Fitting an antibody to the strands of Rof

An exposed protein strand poses two chemical problems: its backbone needs hydrogen-bond partners, and its side chains need neighbours of suitable size and charge. This site on Rof, a transcriptional antiterminator from the Bacteroidota/Chlorobiota group, consists largely of strands that mix small, aromatic and charged residues. The binder is an antibody Fv. All structures and binding effects here are model predictions, not experimental findings.

Target sequence: MTDYTPIACDFHDRLESWAVRREAVEVLWRAPEAEHAARTTIEDVFAKDGADWVRLGTGETVRADALVSVGGVPLAKAC

Starting antibody: VH: EVQLVQSGAEVKKPGASVKVSCKASGYTFEDFYIHWVRQAPGQGLEWIGGINPKYGYLIYRRKFQGRVTMTADTSTSTVYMELSSLRSEDTAVYYCAREEGNGLDYWGQGTLVTVSS VL: DVQVTQSPSSLSASVGDRVTITCRSSQSNVYYLGEAVVSWYLHKPGKAPQLLIYEASNRASGVPDRFSGSGSGTDFTLTISSLQPEDFATYYCMQNRQGVLTFGQGTKVEIK

The two are predicted to dock like this:
Amino acid sequence: MTDYTPIACDFHDRLESWAVRREAVEVLWRAPEAEHAARTTIEDVFAKDGADWVRLGTGETVRADALVSVGGVPLAKAC
Amino acid sequence: EVQLVQSGAEVKKPGASVKVSCKASGYTFEDFYIHWVRQAPGQGLEWIGGINPKYGYLIYRRKFQGRVTMTADTSTSTVYMELSSLRSEDTAVYYCAREEGNGLDYWGQGTLVTVSS
Amino acid sequence: DVQVTQSPSSLSASVGDRVTITCRSSQSNVYYLGEAVVSWYLHKPGKAPQLLIYEASNRASGVPDRFSGSGSGTDFTLTISSLQPEDFATYYCMQNRQGVLTFGQGTKVEIK
């Protein structure tokens, strides 16, 4: 894993809750090249290679520290 | 048959905004991304951003963030791209294109936007 | 910013020649899980770009079989097995990484 910043436990718990409820929420995420916004579901939250990942109903799988906000809740990082 | 028909050419002054439309037909409009790509004179193709109406999905290239707004109207099967704070280097042909199979399979005819004083 | 590099930038060839154009996609973005997908386009002045190859190797509808694509990972190739007079154009590769599109700088193919 390179440059991953872990997310806060309570934010991770929110992601899991959204995944169980399967309701569409507003998701904003950013990478160096582009800004993304969608109203979609959280399909899965999982760990891989030392980082947390989020699979979206739009088909993307993004590293959790790329999130800006989910359901109006800003990303909370551990550090 | 799939068609993307764009609005006509525009002449604008620096500092103005332009809004280009792209009317889609021949397919299920909300199931596909529409991307906007431009080509300035003597330059290559440059991606601006994309929209998928089904999810309210928006992707903006960082270069254009803050100056570009994309919207879709599902009742008319039309996407719009608005570019604000125009400069002379925004003079280009603007294309809309549909994404299928991770490629841009159908393109609009292009809309020339000229920015001059 | 993200770069996708084509080689060569231009070339001169005769009708009947085999032409090869290469495309190097960008490094993987650590924020997205998955590899880039590459497509190829033909572009002539005054016309919209035309999709030739999608998903690295699939010919688009109506594209002659002299056009073929190959590659994986970061290195991709468009081959024109026998150049025809109508093939004079600028060719672009395009990387698609989870909806983020990046074009190569283009390769101008001219008649010798």
């Amino acid at each position: 894993m390179t440059d991953y910043t872990p997310i806060a436990c309570d934010f991770h718990d929110r992601l899991e809750s959204w995944a169980v409820r399967r309701e569409a929420v507003e998701v904003l995420w950013r990478a160096p090249e582009a800004e993304h916004a969608a109203r979609t579901t959280i399909e899965d939250v999982f760990a891989k290679d030392g980082a947390d990942w989020v699979r979206l109903g739009t088909g993307e799988t993004v590293r959790a520290d790329a999130l800006v906000s989910v359901g109006g809740v800003p990303l909370a990082k551990a550090c | 048959e799939v068609q993307l028909v764009q609005s006509g050419a525009e002449v604008k002054k620096p500092g103005a905004s332009v809004k280009v439309s792209c009317k889609a037909s021949g397919y299920t409009f909300e199931d596909f991304y529409i991307h906007w790509v431009r080509q300035a004179p003597g330059q290559g193709l440059e991606w601006i951003g994309g929209i998928n109406p089904k999810y309210g999905y928006l992707i903006y290239r960082r270069k254009f963030q803050g100056r570009v707004t994309m919207t879709a109207d599902t009742s008319t099967s039309t996407v719009y791209m608005e570019l604000s704070s125009l400069r002379s280097e925004d003079t280009a042909v603007y294309y809309c294109a549909r994404e299928e199979g991770n490629g841009l399979d159908y393109w609009g005819q292009g809309t020339l936007v000229t920015v001059s004083s | 910013d993200v770069q996708v590099t084509q080689s060569p930038s231009s070339l001169s060839a005769s009708v009947g020649d085999r032409v090869t154009i290469t495309c190097r996609s960008s490094q993987s973005n650590v924020y997205y899980l998955g590899e880039a997908v590459v497509s190829w386009y033909l572009h002539k002045p005054g016309k919209a770009p035309q999709l030739l190859i999608y998903e690295a190797s699939n010919r688009a509808s109506g594209v002659p079989d002299r056009f073929s694509g190959s590659g994986s990972g970061t290195d991709f190739t468009l081959t024109i097995s026998s150049l025809q007079p109508e093939d004079f154009a600028t060719y672009y590769c395009m990387q698609n990484r989870q909806g983020v599109l990046t074009f190569g700088q283009g390769t101008k193919v001219e008649i010798k």

Numbering is sequential along each chain. Heavy-chain CDR-H2 and the adjoining framework pair with the backbone of target Glu33, Glu35, Ala37 and Arg39, while light-chain CDR-L1 pairs with target Thr61 and Arg63. Each round tests a mutation against the reference, the best design so far.

What does light-chain Gln98Gly do in CDR-L3? Predicted binding is about the same, and the reference stays. Packing against target Glu60 mostly disappears, and heavy-chain Gln65 loses its hydrogen bond to target Glu35. New packing by light-chain Tyr31 and Leu33, against target Arg63 and Phe46 respectively, may compensate.

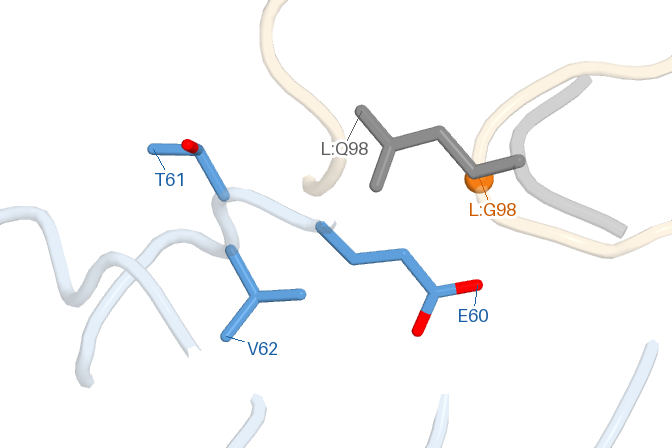
Light-chain Gln98Gly, with the old side chain gray, the new one orange, and target Glu60, Thr61 and Val62 blue. In every panel, a dashed line is a polar contact in that particular model; the text counts only contacts that most of the models share.

How does heavy-chain Tyr55Glu fare in CDR-H2? It makes little predicted difference and is not kept. The ring's contact with target Thr58 goes, but the backbone hydrogen bond to target Arg39 survives, suggesting that the ring is dispensable.

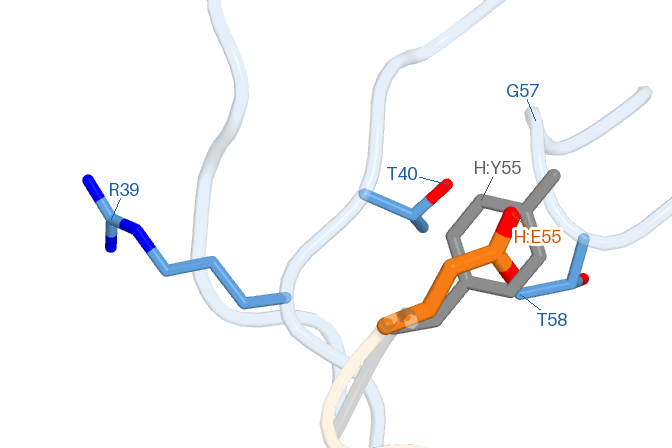
Heavy-chain Tyr55Glu with target Arg39 and Thr58.

What about light-chain Val30Glu in CDR-L1? The prediction is essentially unchanged, so valine stays. Valine rests against target Arg63, whereas glutamate only grazes it and forms no salt bridge despite their opposite charges.

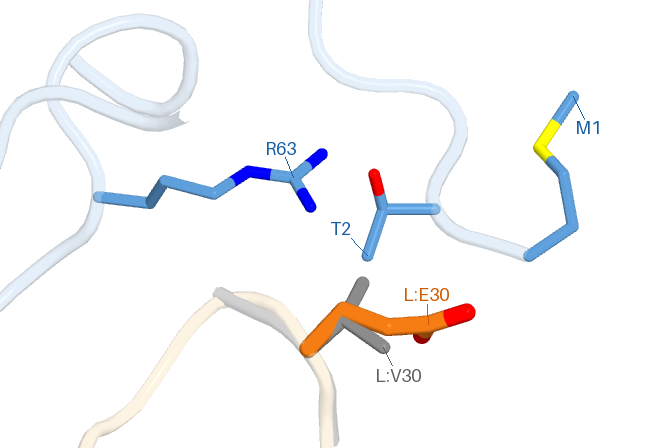
Light-chain Val30Glu with target Met1, Thr2 and Arg63.

What follows from light-chain Tyr32Trp in the same loop? It brings a large predicted loss and is dropped. Tyrosine lies against target Ala31, His36 and Val62 and hydrogen-bonds to the histidine. The variant cannot be placed reliably, so a poor fit for the bulkier ring is only an inference.

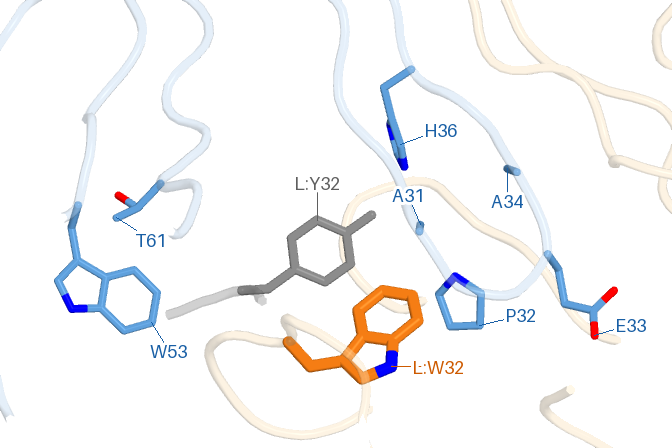
Light-chain Tyr32Trp with target Ala31, His36 and Trp53.

How does CDR-H2 respond to heavy-chain Tyr57Phe? The mutation is predicted to impair binding greatly and is discarded. Tyrosine touches target Trp29, Ala38, Thr58 and Glu60, and hydrogen-bonds to target His36 and Glu60. Phenylalanine keeps the bulk without the hydroxyl, which may suit those polar neighbours poorly, though no dependable structure shows this.

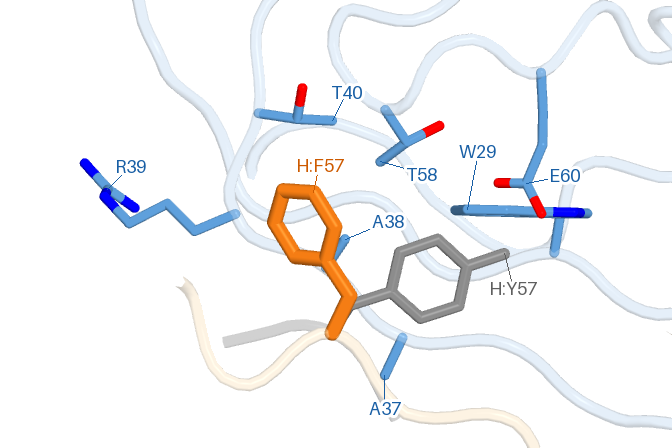
Heavy-chain Tyr57Phe with target Trp29, Ala38 and Glu60.

And heavy-chain Tyr57Ser? Predicted binding holds roughly level, leaving the reference in place. Serine merely brushes target Ala37, Ala38 and Thr58. Tyrosine's hydrogen bonds vanish, as does the backbone bond from heavy-chain Tyr55 to target Arg39. The contacts do not explain why this costs so little.

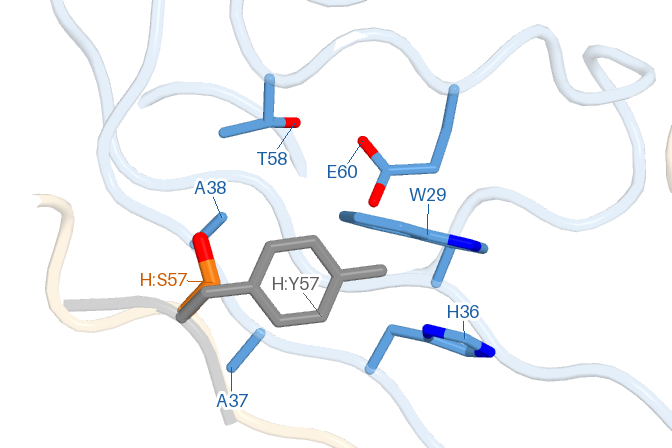
Heavy-chain Tyr57Ser with target Ala37, Ala38 and Thr58.

What does heavy-chain Tyr57Lys bring? It gives a predicted loss and is set aside. Lysine could in principle pair with target Glu60, as tyrosine's hydroxyl does, but no reliable binding arrangement emerges. A long, charged side chain may be hard to accommodate here.

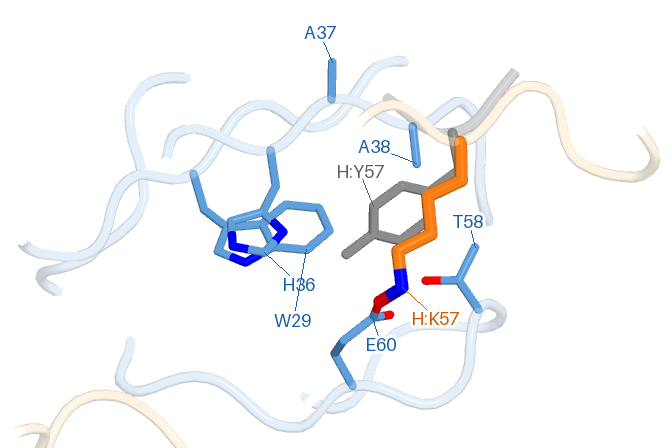
Heavy-chain Tyr57Lys with target Trp29, His36 and Glu60.

What happens next door with heavy-chain Gly56Glu? It is predicted to improve binding and becomes the reference. Glycine hardly reaches target Ala37 and Ala38, while glutamate lies against target Arg39. Added surface and opposite charges plausibly help, although no salt bridge is modelled. Heavy-chain Trp47 also gains contact with target Ala34, and light-chain Leu33 with target Phe46.

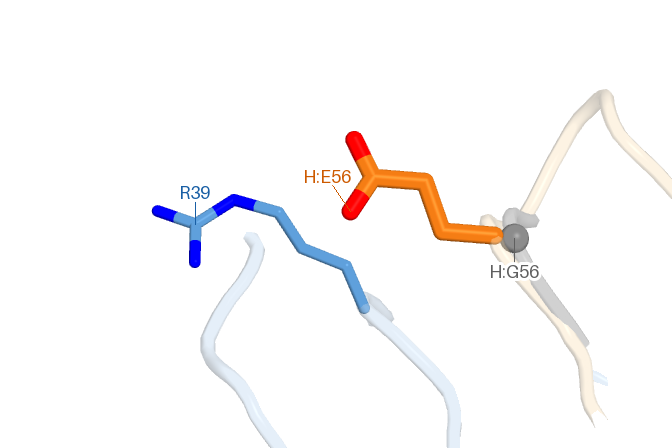
Heavy-chain Gly56Glu with target Arg39.

Back in CDR-L1, how does light-chain Tyr32Gln compare? The result is a predicted loss, so tyrosine stays. Glutamine only skims the ring's former neighbours and makes no hydrogen bond to target His36. Light-chain Leu33 also loses contact with target Phe46 and Lys48, and light-chain Gln98 loses a hydrogen bond to the backbone of target Thr61. The ring may steady this whole region.

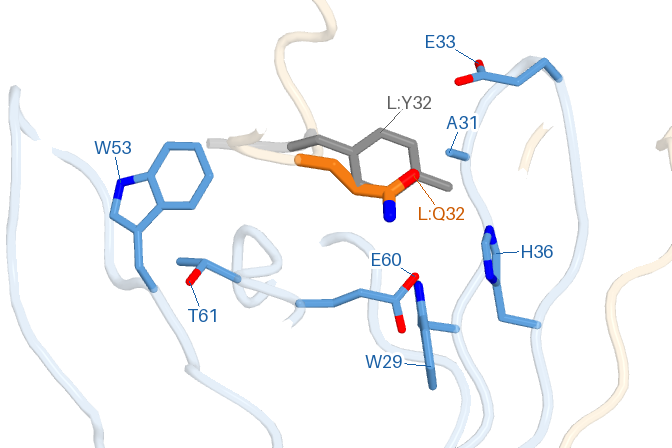
Light-chain Tyr32Gln with target Ala31, His36 and Thr61.

What of the adjacent light-chain Tyr31Arg? It is predicted to impair binding severely and is rejected. Tyrosine sits against target Ala31, Pro32, Arg63 and Ala66 while its backbone bonds to that arginine. The variant's placement is uncertain, but a flexible cation probably replaces a flat ring poorly, especially beside another positive charge.

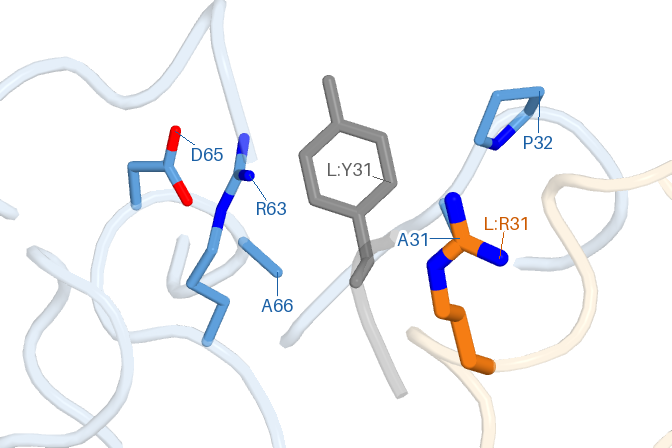
Light-chain Tyr31Arg laid onto the earlier design's pose, with target Pro32, Arg63 and Ala66.

And light-chain Tyr31Gly? This too is a large predicted loss, with no trustworthy structure, and tyrosine is retained. Glycine removes the ring without adding charge, so lost packing is a plausible cause common to both substitutions.

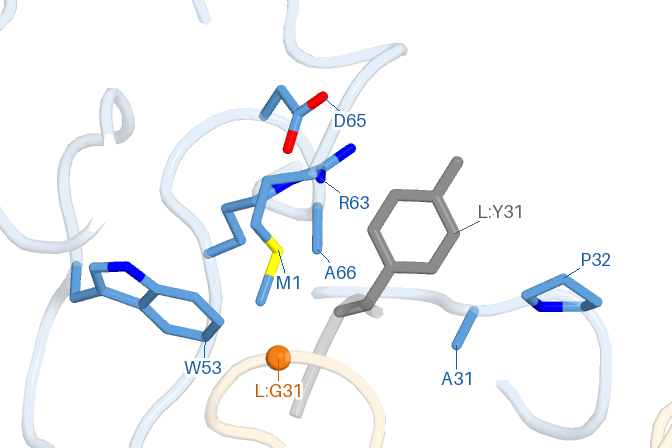
Light-chain Tyr31Gly laid onto the earlier design's pose, with target Ala31, Pro32 and Arg63.

Returning to CDR-H2, what does heavy-chain Tyr57Ala do? It yields a predicted gain and joins Gly56Glu in the reference. Of tyrosine's contacts, only packing against target Ala38 remains, and heavy-chain Trp47 loses touch with target Ala34. Contacts alone do not explain the gain. Perhaps a methyl group lets the paired backbones settle more comfortably.

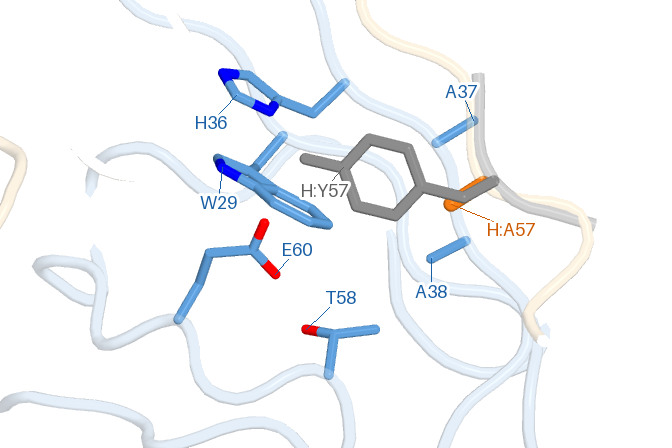
Heavy-chain Tyr57Ala with target Trp29, Ala38 and Glu60.

How does light-chain Val30Glu behave in this new background? Again predicted binding barely moves, and valine stays. Glutamate trades contact with target Arg63 for packing and a hydrogen bond with target Thr2, while light-chain Val100 picks up target Glu33. The exchange appears roughly even.

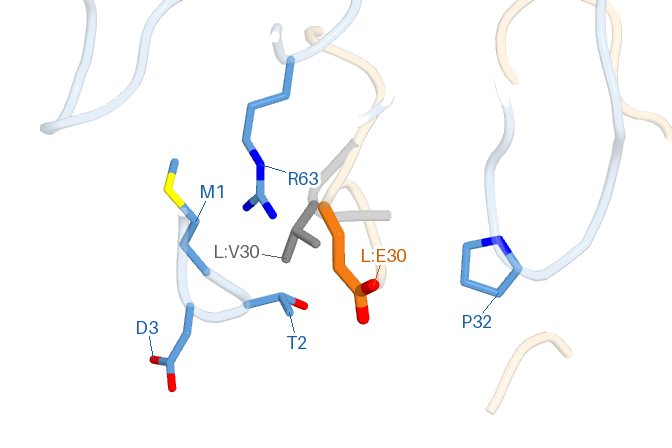
Light-chain Val30Glu with target Thr2 and Arg63.

What comes of heavy-chain Ala57Val? It causes a large predicted loss, so alanine remains. Both side chains touch target Ala38, but with valine, heavy-chain Glu56 loses contact with target Arg39. Valine branches close to the backbone and may push its neighbour out of position.

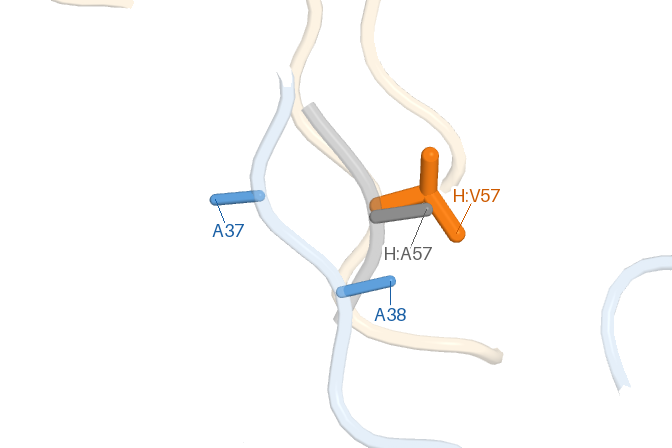
Heavy-chain Ala57Val with target Ala37 and Ala38.

How does light-chain Tyr32His fare? It is predicted to impair binding and is not kept. The smaller ring makes only glancing contacts, giving up tyrosine's packing and its hydrogen bond to target His36. Light-chain Val100 gains contact with target Glu33, apparently too little to compensate.

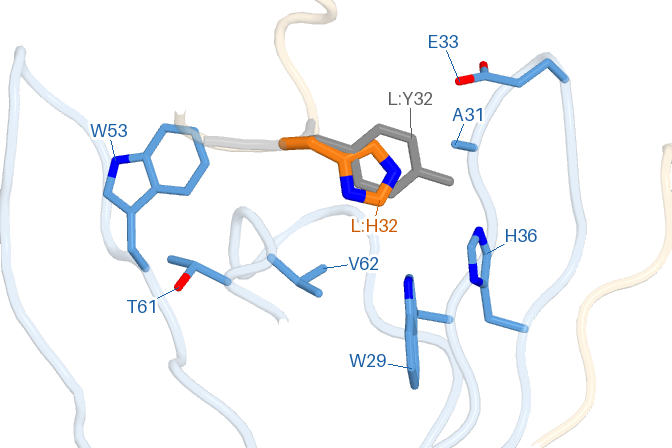
Light-chain Tyr32His with target Ala31, His36 and Val62.

The best design overall carries heavy-chain Gly56Glu and Tyr57Ala. It shows a large predicted gain over the start, with moderate confidence in the modelled interface.

Final antibody: VH: EVQLVQSGAEVKKPGASVKVSCKASGYTFEDFYIHWVRQAPGQGLEWIGGINPKYEALIYRRKFQGRVTMTADTSTSTVYMELSSLRSEDTAVYYCAREEGNGLDYWGQGTLVTVSS VL: DVQVTQSPSSLSASVGDRVTITCRSSQSNVYYLGEAVVSWYLHKPGKAPQLLIYEASNRASGVPDRFSGSGSGTDFTLTISSLQPEDFATYYCMQNRQGVLTFGQGTKVEIK

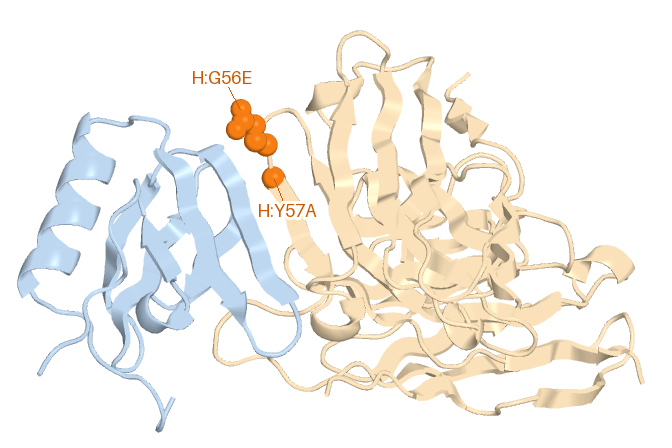
The final complex, with the target pale blue, the binder pale orange and the side chains changed by heavy-chain Gly56Glu and Tyr57Ala as orange spheres.

The predictions favor a binder that pairs with Rof's backbone through heavy-chain Tyr55, Leu58, Tyr60 and Arg62 and light-chain Tyr31 and Leu33. They also favor keeping both CDR-L1 tyrosines: light-chain Tyr31 to cover the patch around target Pro32 and Ala66, and light-chain Tyr32 to pack against and hydrogen-bond with target His36. In the heavy chain, they prefer glutamate at 56, beside target Arg39, and a small alanine at 57, against target Ala38. Heavy-chain position 55 and light-chain positions 30 and 98 tolerate the substitutions tried, without predicted benefit.

The choices to avoid, by these predictions, are phenylalanine, lysine or valine at heavy-chain 57, arginine or glycine at light-chain 31, and tryptophan, glutamine or histidine at light-chain 32, where even the other rings tried cannot stand in for tyrosine.